The target is an AraC effector-binding domain-containing protein from Cellulomonas.

Target sequence: MDIEQVELPTTTVAVVHERVPMDALSAFYDRAYRQVQETLGAAGVPPTGPAIGWYGEMPSDTADVAAGFAVPPDAVVDGLELLTLAGGSAVVGVHRGPYDRLPDAWSTVVAWCREQGVQGRGDFWEEYVTDPDPGGDPEQNVTRLVLPLL

Starting minibinder sequence: SLVKKVLKLVKKMMKIARKLPKDDIAFVFVLYYAYNMLQDVLKKLEESEDADDEETKAEKKKLKKLLKKIEKYEEDGGENEEELDEIFDLLDQ

Modelled complex:
């Protein structure tokens, strides 16, 4: 797994943002991405990047989560929240493989951070570079794991 | 004291981790943030003017032991109950 420390630009993400129980997270993502895609489509606002799943803090029995797409920083989208993901130093891991191995991939990223002596700032997110294809090979999915640093 | 406050918070975090599925991203991050909090307070003790004080030395030794045990617990997949019991024993001292 490729892991490196990089400098990220500041990005704007159009999202549905909620605090949800951990056992409701899958249902939240299904509803949230559908709502964001429909709203952006109706507004004529093109996404500028892949789907993003963002966590605002350490999860517990609930999670502070946002699901959506990057948009131009001056976009106006009624019915969605515009979330600013502040740029700066971050650790990025590139996971190639099924989504059900993402927790193992995150474990690798945080072990790398521990070895390097760097710490996350609190929030973190996934960028789903490849869209799931019902007829495709899950081993070819590409997900970027992004941990912004203090 | 700062060390006592951090140990109480880490104990709460480890109780959460115990209840979480071990293949859940939440488990990974709860352990990571608990580790970071212990690391931060250890760094502060190492940089303090009282670093050679006997009480401070004992606190640093306990924090270093906790860091190693949490790392081992994660490496073993969070399924080793004896390792987890040892972590709680240290947190309760």
């Amino acid at each position: 797994m490729d892991i490196e420390q990089v400098e990220l630009p500041t990005t704007t993400v159009a999202v549905v943002h909620e605090r949800v129980p951990m056992d409701a997270l899958s249902a939240f993502y299904d509803r949230a991405y559908r709502q964001v895609q429909e709203t952006l489509g109706a507004a004529g606002v093109p996404p500028t990047g892949p789907a993003i799943g963002w966590y605002g803090e350490m999860p517990s029995d609930t999670a502070d989560v946002a699901a959506g797409f990057a948009v131009p920083p001056d976009a106006v989208v009624d019915g969605l929240e515009l979330l600013t993901l502040a740029g700066g130093s971050a650790v990025v891991g590139v996971h190639r493989g099924p989504y059900d191995r993402l927790p193992d991939a995150w474990s690798t990223v945080v072990a790398w951070c521990r070895e390097q002596g760097v710490q996350g700032r609190g929030d973190f997110w996934e960028e789903y570079v490849t869209d799931p294809d019902p007829g495709g090979d899950p081993e070819q999915n590409v997900t970027r794991l992004v941990l912004p640093l203090l | 004291s700062l060390v006592k406050k951090v140990l109480k918070l880490v104990k709460k975090m480890m109780k959460i981790a115990r209840k979480l599925p071990k293949d859940d991203i939440a488990f990974v991050f709860v352990l990571y943030y608990a580790y970071n909090m212990l690391q931060d307070v250890l760094k502060k003790l190492e940089e303090s003017e009282d670093a050679d004080d006997e009480e401070t030395k004992a606190e640093k030794k306990k924090l270093k032991k906790l860091l190693k045990k949490i790392e081992k617990y994660e490496e073993d997949g969070g399924e080793n109950e004896e390792e987890l019991d040892e972590i709680f024993d240290l947190l309760d001292q």

All structures and effects on binding described here are computed, and none has been tested experimentally.

Suppose only variants that improve binding are worth keeping. Does the binder with D23N and A26L qualify?

Prediction: It qualifies; binding goes up. In the binder's second helix, A26 touches only the target's P59, while the longer L26 also reaches M22 and Y55. N23, in a loop, grazes the target's P103 just as D23 does. Leucine filling hydrophobic space is a plausible explanation, though the mutations are not tested separately. This variant becomes the incumbent, the best design so far and the base for what follows.

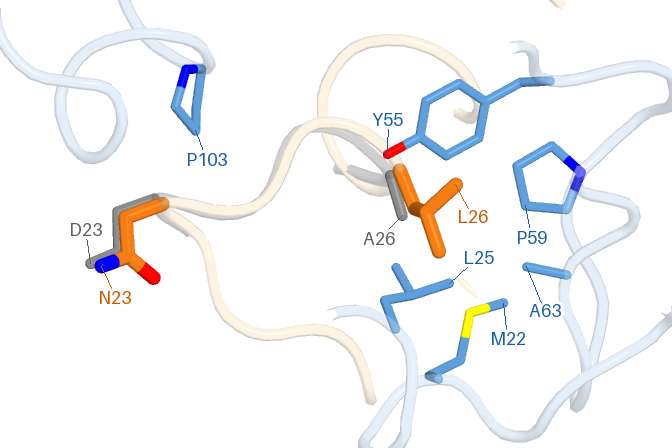
D23N and A26L near the target's M22, Y55, P59 and P103, with old side chains gray, new ones orange and target residues blue. Dashes in these pictures mark polar contacts in a single prediction; the discussion ignores those that don't recur across predictions.

Would V30Y tighten or loosen the grip on the target?

Prediction: Neither, likely. One turn further along the helix, V30 rests on the target's P59, whereas tyrosine lies against M22 and M58. Meanwhile the binder's V28 loses touch with the target's V110. The ring seems to trade one nonpolar contact for another, and the incumbent stays.

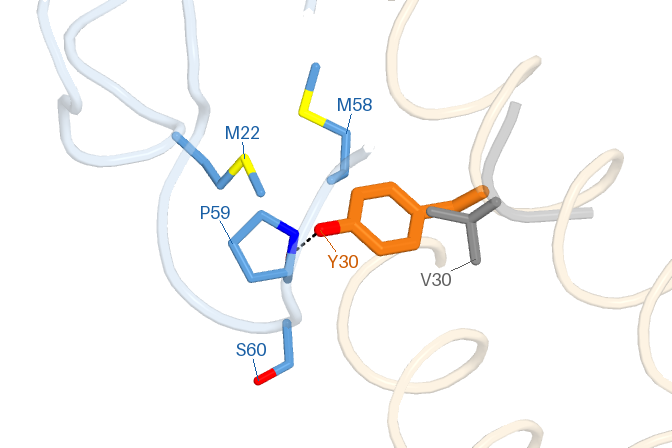
V30Y with the target's M22, M58, P59 and S60.

Does V28L improve binding, or is it a liability?

Prediction: It's a liability. Valine and leucine both meet W106, S107 and V110 on a target helix, and the binder's L9 and M13 even gain contact with P59. The contacts don't explain the decline, but there may be little room for a larger side chain where these helices meet. V28 is kept.

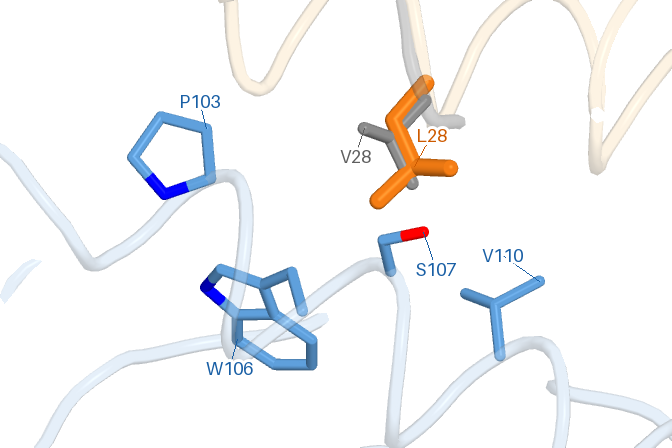
V28L beside the target's W106, S107 and V110.

Is binding diminished in the variant with Y32L and N36Y?

Prediction: Yes, greatly, and the model cannot place the binder with confidence. In the incumbent's second helix, Y32 lies against the target's V110 and L147 and hydrogen-bonds to the G120 backbone, while N36 touches Q119. Removing a ring at one position and adding one a turn away may spoil that fit, but there are no reliable new contacts to inspect. Both mutations are dropped.

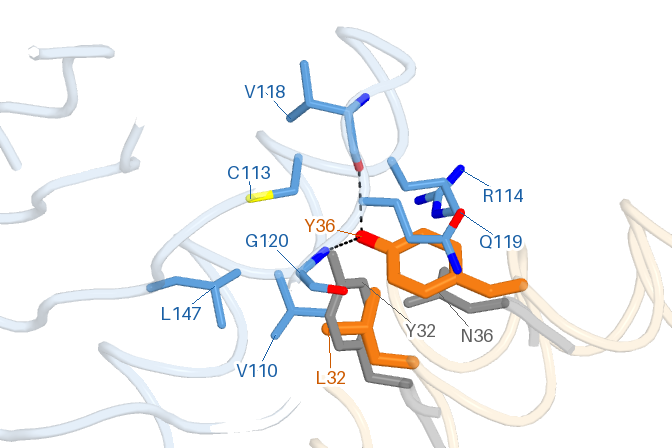
Y32L and N36Y with the target's V110, Q119, G120 and L147.

How does F29M rate: helps, hurts or neutral?

Prediction: It helps. F29, also in the second helix, sits against the target's hydrophobic W106, V110, F124 and L147. Methionine keeps all but L147, and its binder neighbors gain: V30 meets M58, Y33 meets G120, and Y32 hydrogen-bonds to the V118 backbone. A flexible side chain may let the helix settle better than a rigid ring does. M29 joins the incumbent.

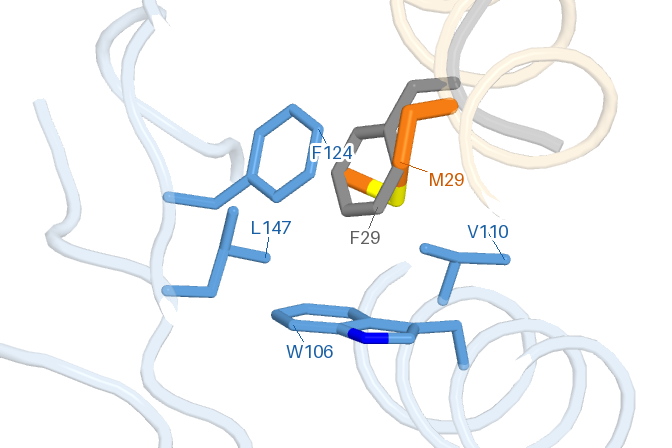
F29M among the target's W106, V110, F124 and L147.

Does Y35W help or hurt?

Prediction: Neither. Both rings at this second-helix position lie against the target's R114, and aromatic faces generally pair well with arginine. The binder's E71 also comes to touch R114, while its I25 shifts from P103 to Y55. Tyrosine apparently offers enough surface already, so it stays.

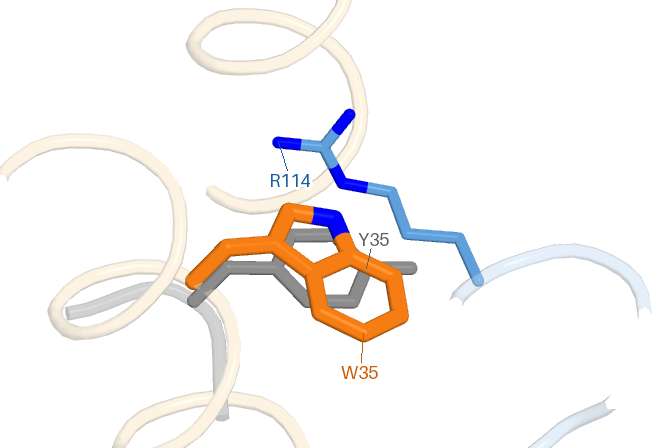
Y35W next to the target's R114.

If improved binding is the price of admission, does V28F qualify?

Prediction: It doesn't; binding falls sharply. Phenylalanine loses valine's contacts with the target's W106 and V110, touching only P103 and S107. The binder's L26 also comes away from L25 and M58. Together with V28L, this suggests a tight space in which extra bulk disturbs the seating of the helix. The incumbent holds.

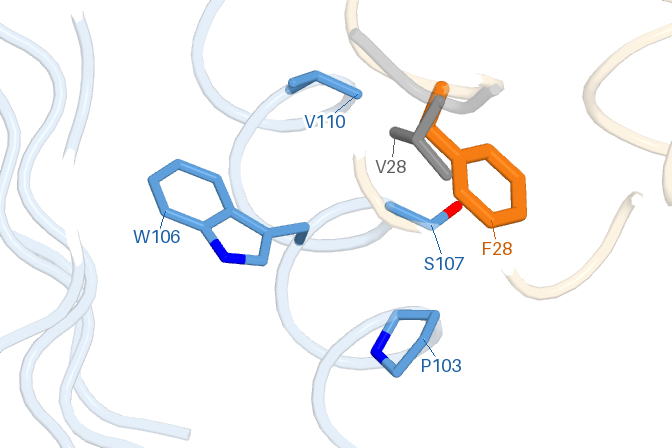
V28F with the target's P103, W106, S107 and V110.

Would N36Y on its own tighten or loosen the grip?

Prediction: Loosen it. Tyrosine keeps asparagine's contact with the target's Q119 and adds a hydrogen bond to the V118 backbone. However, the binder's Y32 loses its own bond to V118 and its contact with C113, so the larger residue may be crowding its neighbor. N36Y could therefore account for part of the earlier decline with Y32L. N36 remains.

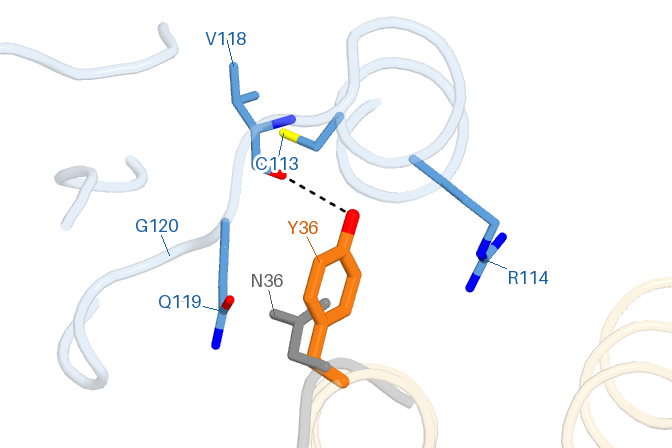
N36Y near the target's C113, V118 and Q119.

Do N23T and M29F together improve binding, or are they a liability?

Prediction: They are a liability. In the binder's loop, threonine only brushes the target's P103, like asparagine. Restoring F29 recovers the L147 contact, but the binder's I25 leaves F124, V30 leaves M58 and Y33 leaves G120. This agrees with the earlier preference for methionine, although N23T may contribute. Neither mutation is kept.

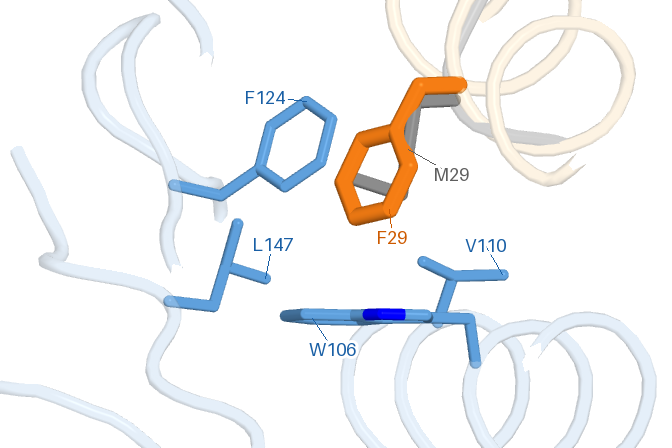
M29F with the target's W106, V110, F124 and L147.

Is binding diminished in the I16T variant?

Prediction: No, it is about the same. In the binder's first helix, isoleucine and the smaller, polar threonine both touch S60 in a target loop. Elsewhere, the binder's Y32 loses C113 and its V118 hydrogen bond, and its E74 loses a hydrogen bond to S107, with no clear penalty. Position 16 seems not to need a large hydrophobic residue, but the incumbent is unchanged.

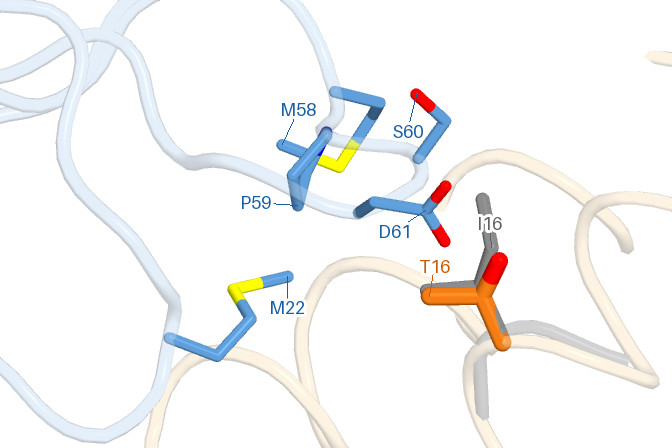
I16T beside the target's P59, S60 and D61.

Where does Y33T fall: helps, hurts or neutral?

Prediction: Neutral. From the second helix, Y33 lies against the target's G120, G122 and F124 and hydrogen-bonds to the G122 backbone. Threonine gives all of that up and merely grazes M58. The contacts don't explain why this costs so little, a reminder that a well-connected residue may be replaceable. With no gain, Y33 stays.

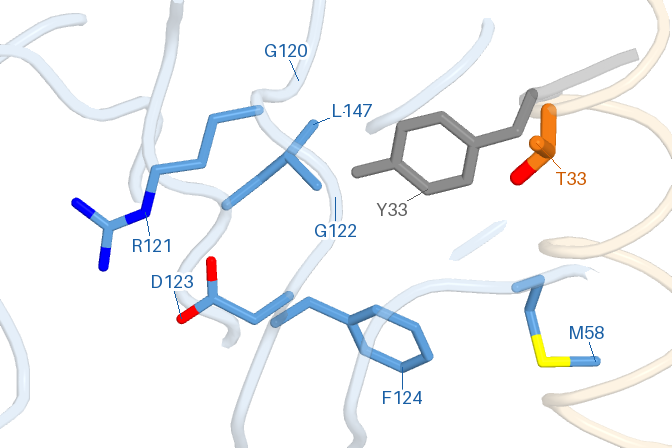
Y33T with the target's M58, G120, G122 and F124.

Does N36K help or hurt?

Prediction: It hurts. Lysine touches the target's Q119 as asparagine does, without finding a salt bridge. The binder's Y32 and E74 lose the same contacts they lose with I16T, which is neutral, so those losses cannot be the whole explanation. Given N36Y as well, this spot probably suits a compact side chain. N36 is retained.

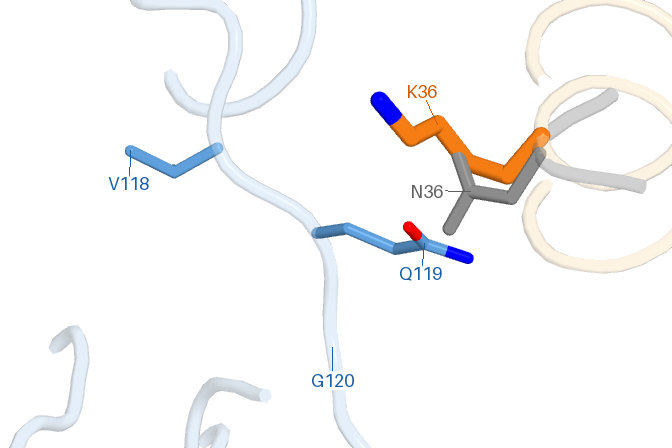
N36K near the target's V118, Q119 and G120.

With room only for variants that improve binding, does Y32F qualify?

Prediction: It qualifies; binding rises. Removing the hydroxyl ends this residue's hydrogen bonds to the target's V118 and G120 backbone, but the ring keeps V110, C113 and L147 and adds R114. The binder's N36 now bonds to the G120 backbone and its Y33 to the D123 backbone, while its D40 loses a bond to Q119. The site seems to favor a nonpolar ring, with neighbors satisfying the target's loop. F32 enters the incumbent.

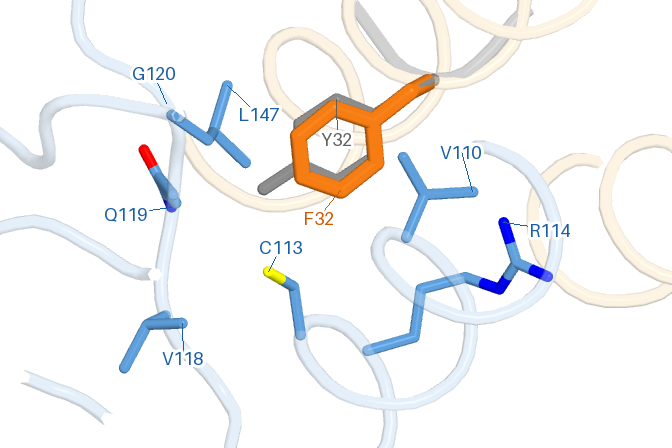
Y32F with the target's V110, C113, R114, V118, G120 and L147.

Would D40A tighten or loosen the hold on the target?

Prediction: Probably neither. D40, further down the second helix, now has only a glancing contact with the target's Q119, and alanine has the same. Nothing else shifts, so the charge appears to contribute little at this edge of the interface. The incumbent stands.

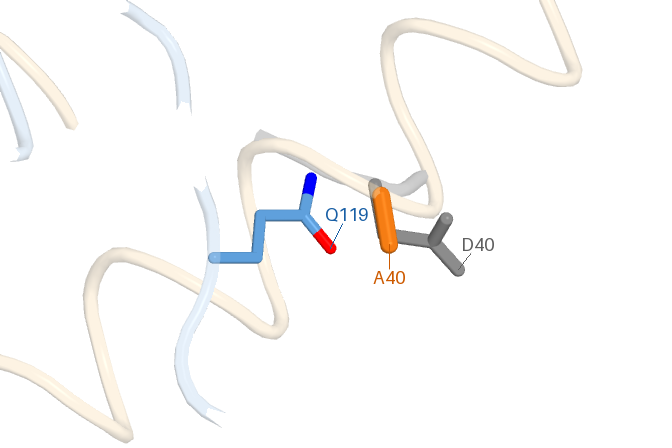
D40A near the target's Q119.

Is the pairing of L26A and N36Q an improvement or a liability?

Prediction: A liability. L26 covers the target's M22, L25, Y55 and M58, while alanine reaches only M22 and P59. The binder's L9, M13 and I16 also lose P59. Glutamine preserves asparagine's Q119 contact and G120 hydrogen bond. Lost packing around position 26 looks the likelier cause, but other longer residues at 36 also fare poorly, so both may matter. Both are discarded.

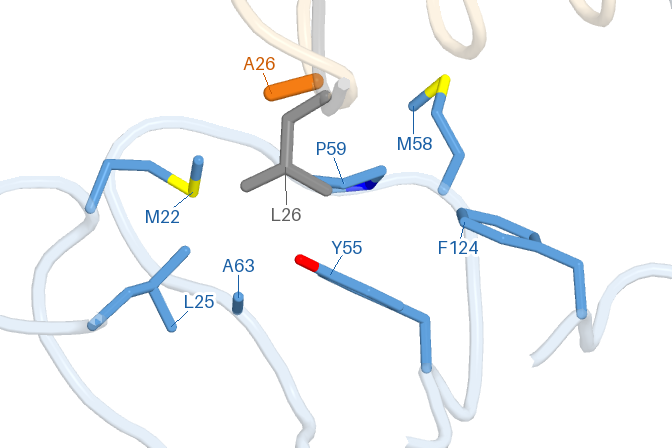
L26A with the target's M22, L25, Y55, M58 and P59.

Is binding diminished when V28F is combined with E74A?

Prediction: Yes, severely, and no trustworthy bound arrangement emerges. In the incumbent, V28 fits against the target's W106, S107 and V110, and E74, in the third helix, forms a hydrogen bond to S107 and a salt bridge with R114. Alanine can make neither. Yet V28F alone already causes a large predicted drop, so this says little about E74 itself. The incumbent stays.

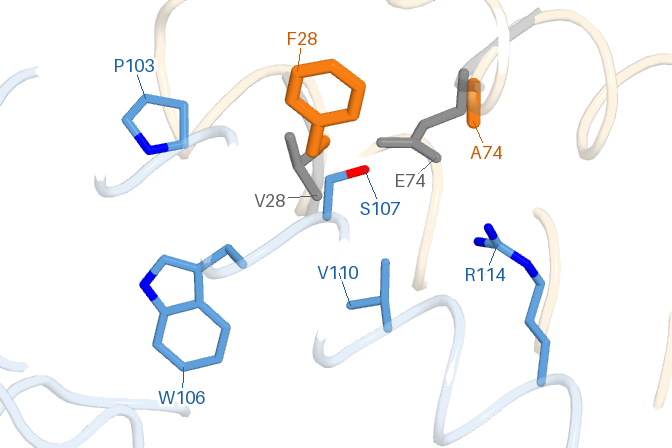
V28F and E74A, laid onto the earlier design's pose, with the target's W106, S107, V110 and R114.

How does Q39D rate: helps, hurts or neutral?

Prediction: Neutral. Q39, in the second helix, hardly reaches the target's Q119, whereas aspartate hydrogen-bonds to it. The binder's K43 also bonds to the G117 backbone, but its F32 loses R114. Polar bonds at the edge of an interface compete with water, which may be why they bring no clear gain. Q39 is kept.

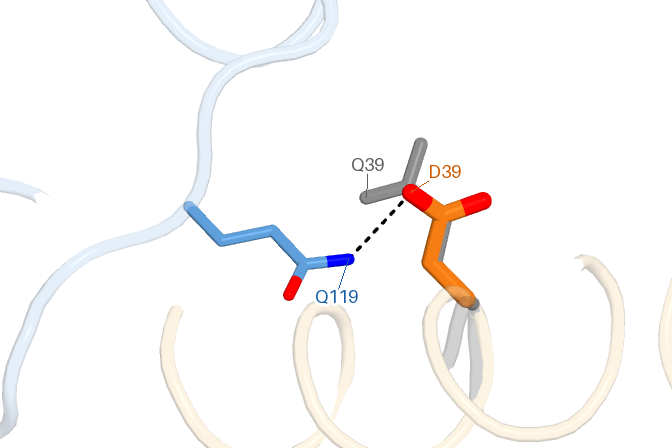
Q39D next to the target's Q119.

The best design overall carries D23N, A26L, F29M and Y32F. It is predicted to bind far better than the starting minibinder, with a confidently modeled interface.

Final sequence: SLVKKVLKLVKKMMKIARKLPKNDILFVMVLFYAYNMLQDVLKKLEESEDADDEETKAEKKKLKKLLKKIEKYEEDGGENEEELDEIFDLLDQ

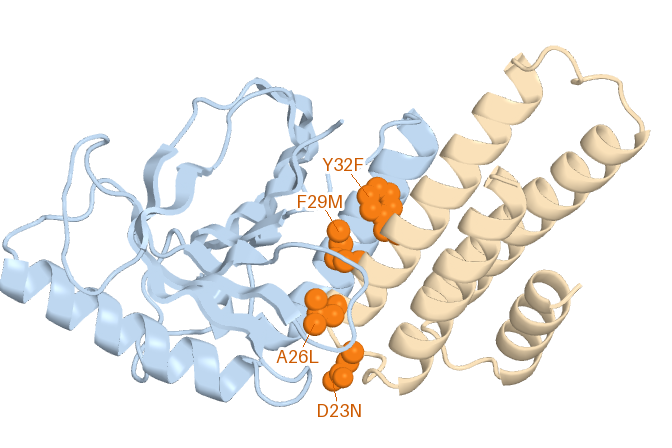
The final complex, with the target pale blue, the binder pale orange and the side chains that differ from the start as orange spheres.

For this target, the predictions favor a binder helix with a hydrophobic face of carefully sized side chains. Position 28 does best as a small valine against the target's W106, S107 and V110. Position 29 prefers flexible methionine against W106, V110 and F124, and position 32 prefers phenylalanine's nonpolar ring against V110, C113, R114 and L147. Leucine at 26 appears to suit the patch formed by M22, L25, Y55 and M58, though it is never changed alone. The binder's I25 completes this face at L102, P103, W106 and F124, but is never varied.

Around that core, the predictions favor compact, polar asparagine at 36, beside the target's Q119 and G120. The binder's E71 and E74 form salt bridges with R114, although no variant isolates their value. Positions 16, 30, 33, 35, 39 and 40 each accept the one substitution tried, with little predicted change. The choices to avoid are leucine and especially phenylalanine at 28, a return to phenylalanine at 29, and tyrosine or lysine at 36. Extra hydrogen bonds alone are a poor guide here, and the predictions more consistently reward side chains that fit the space available.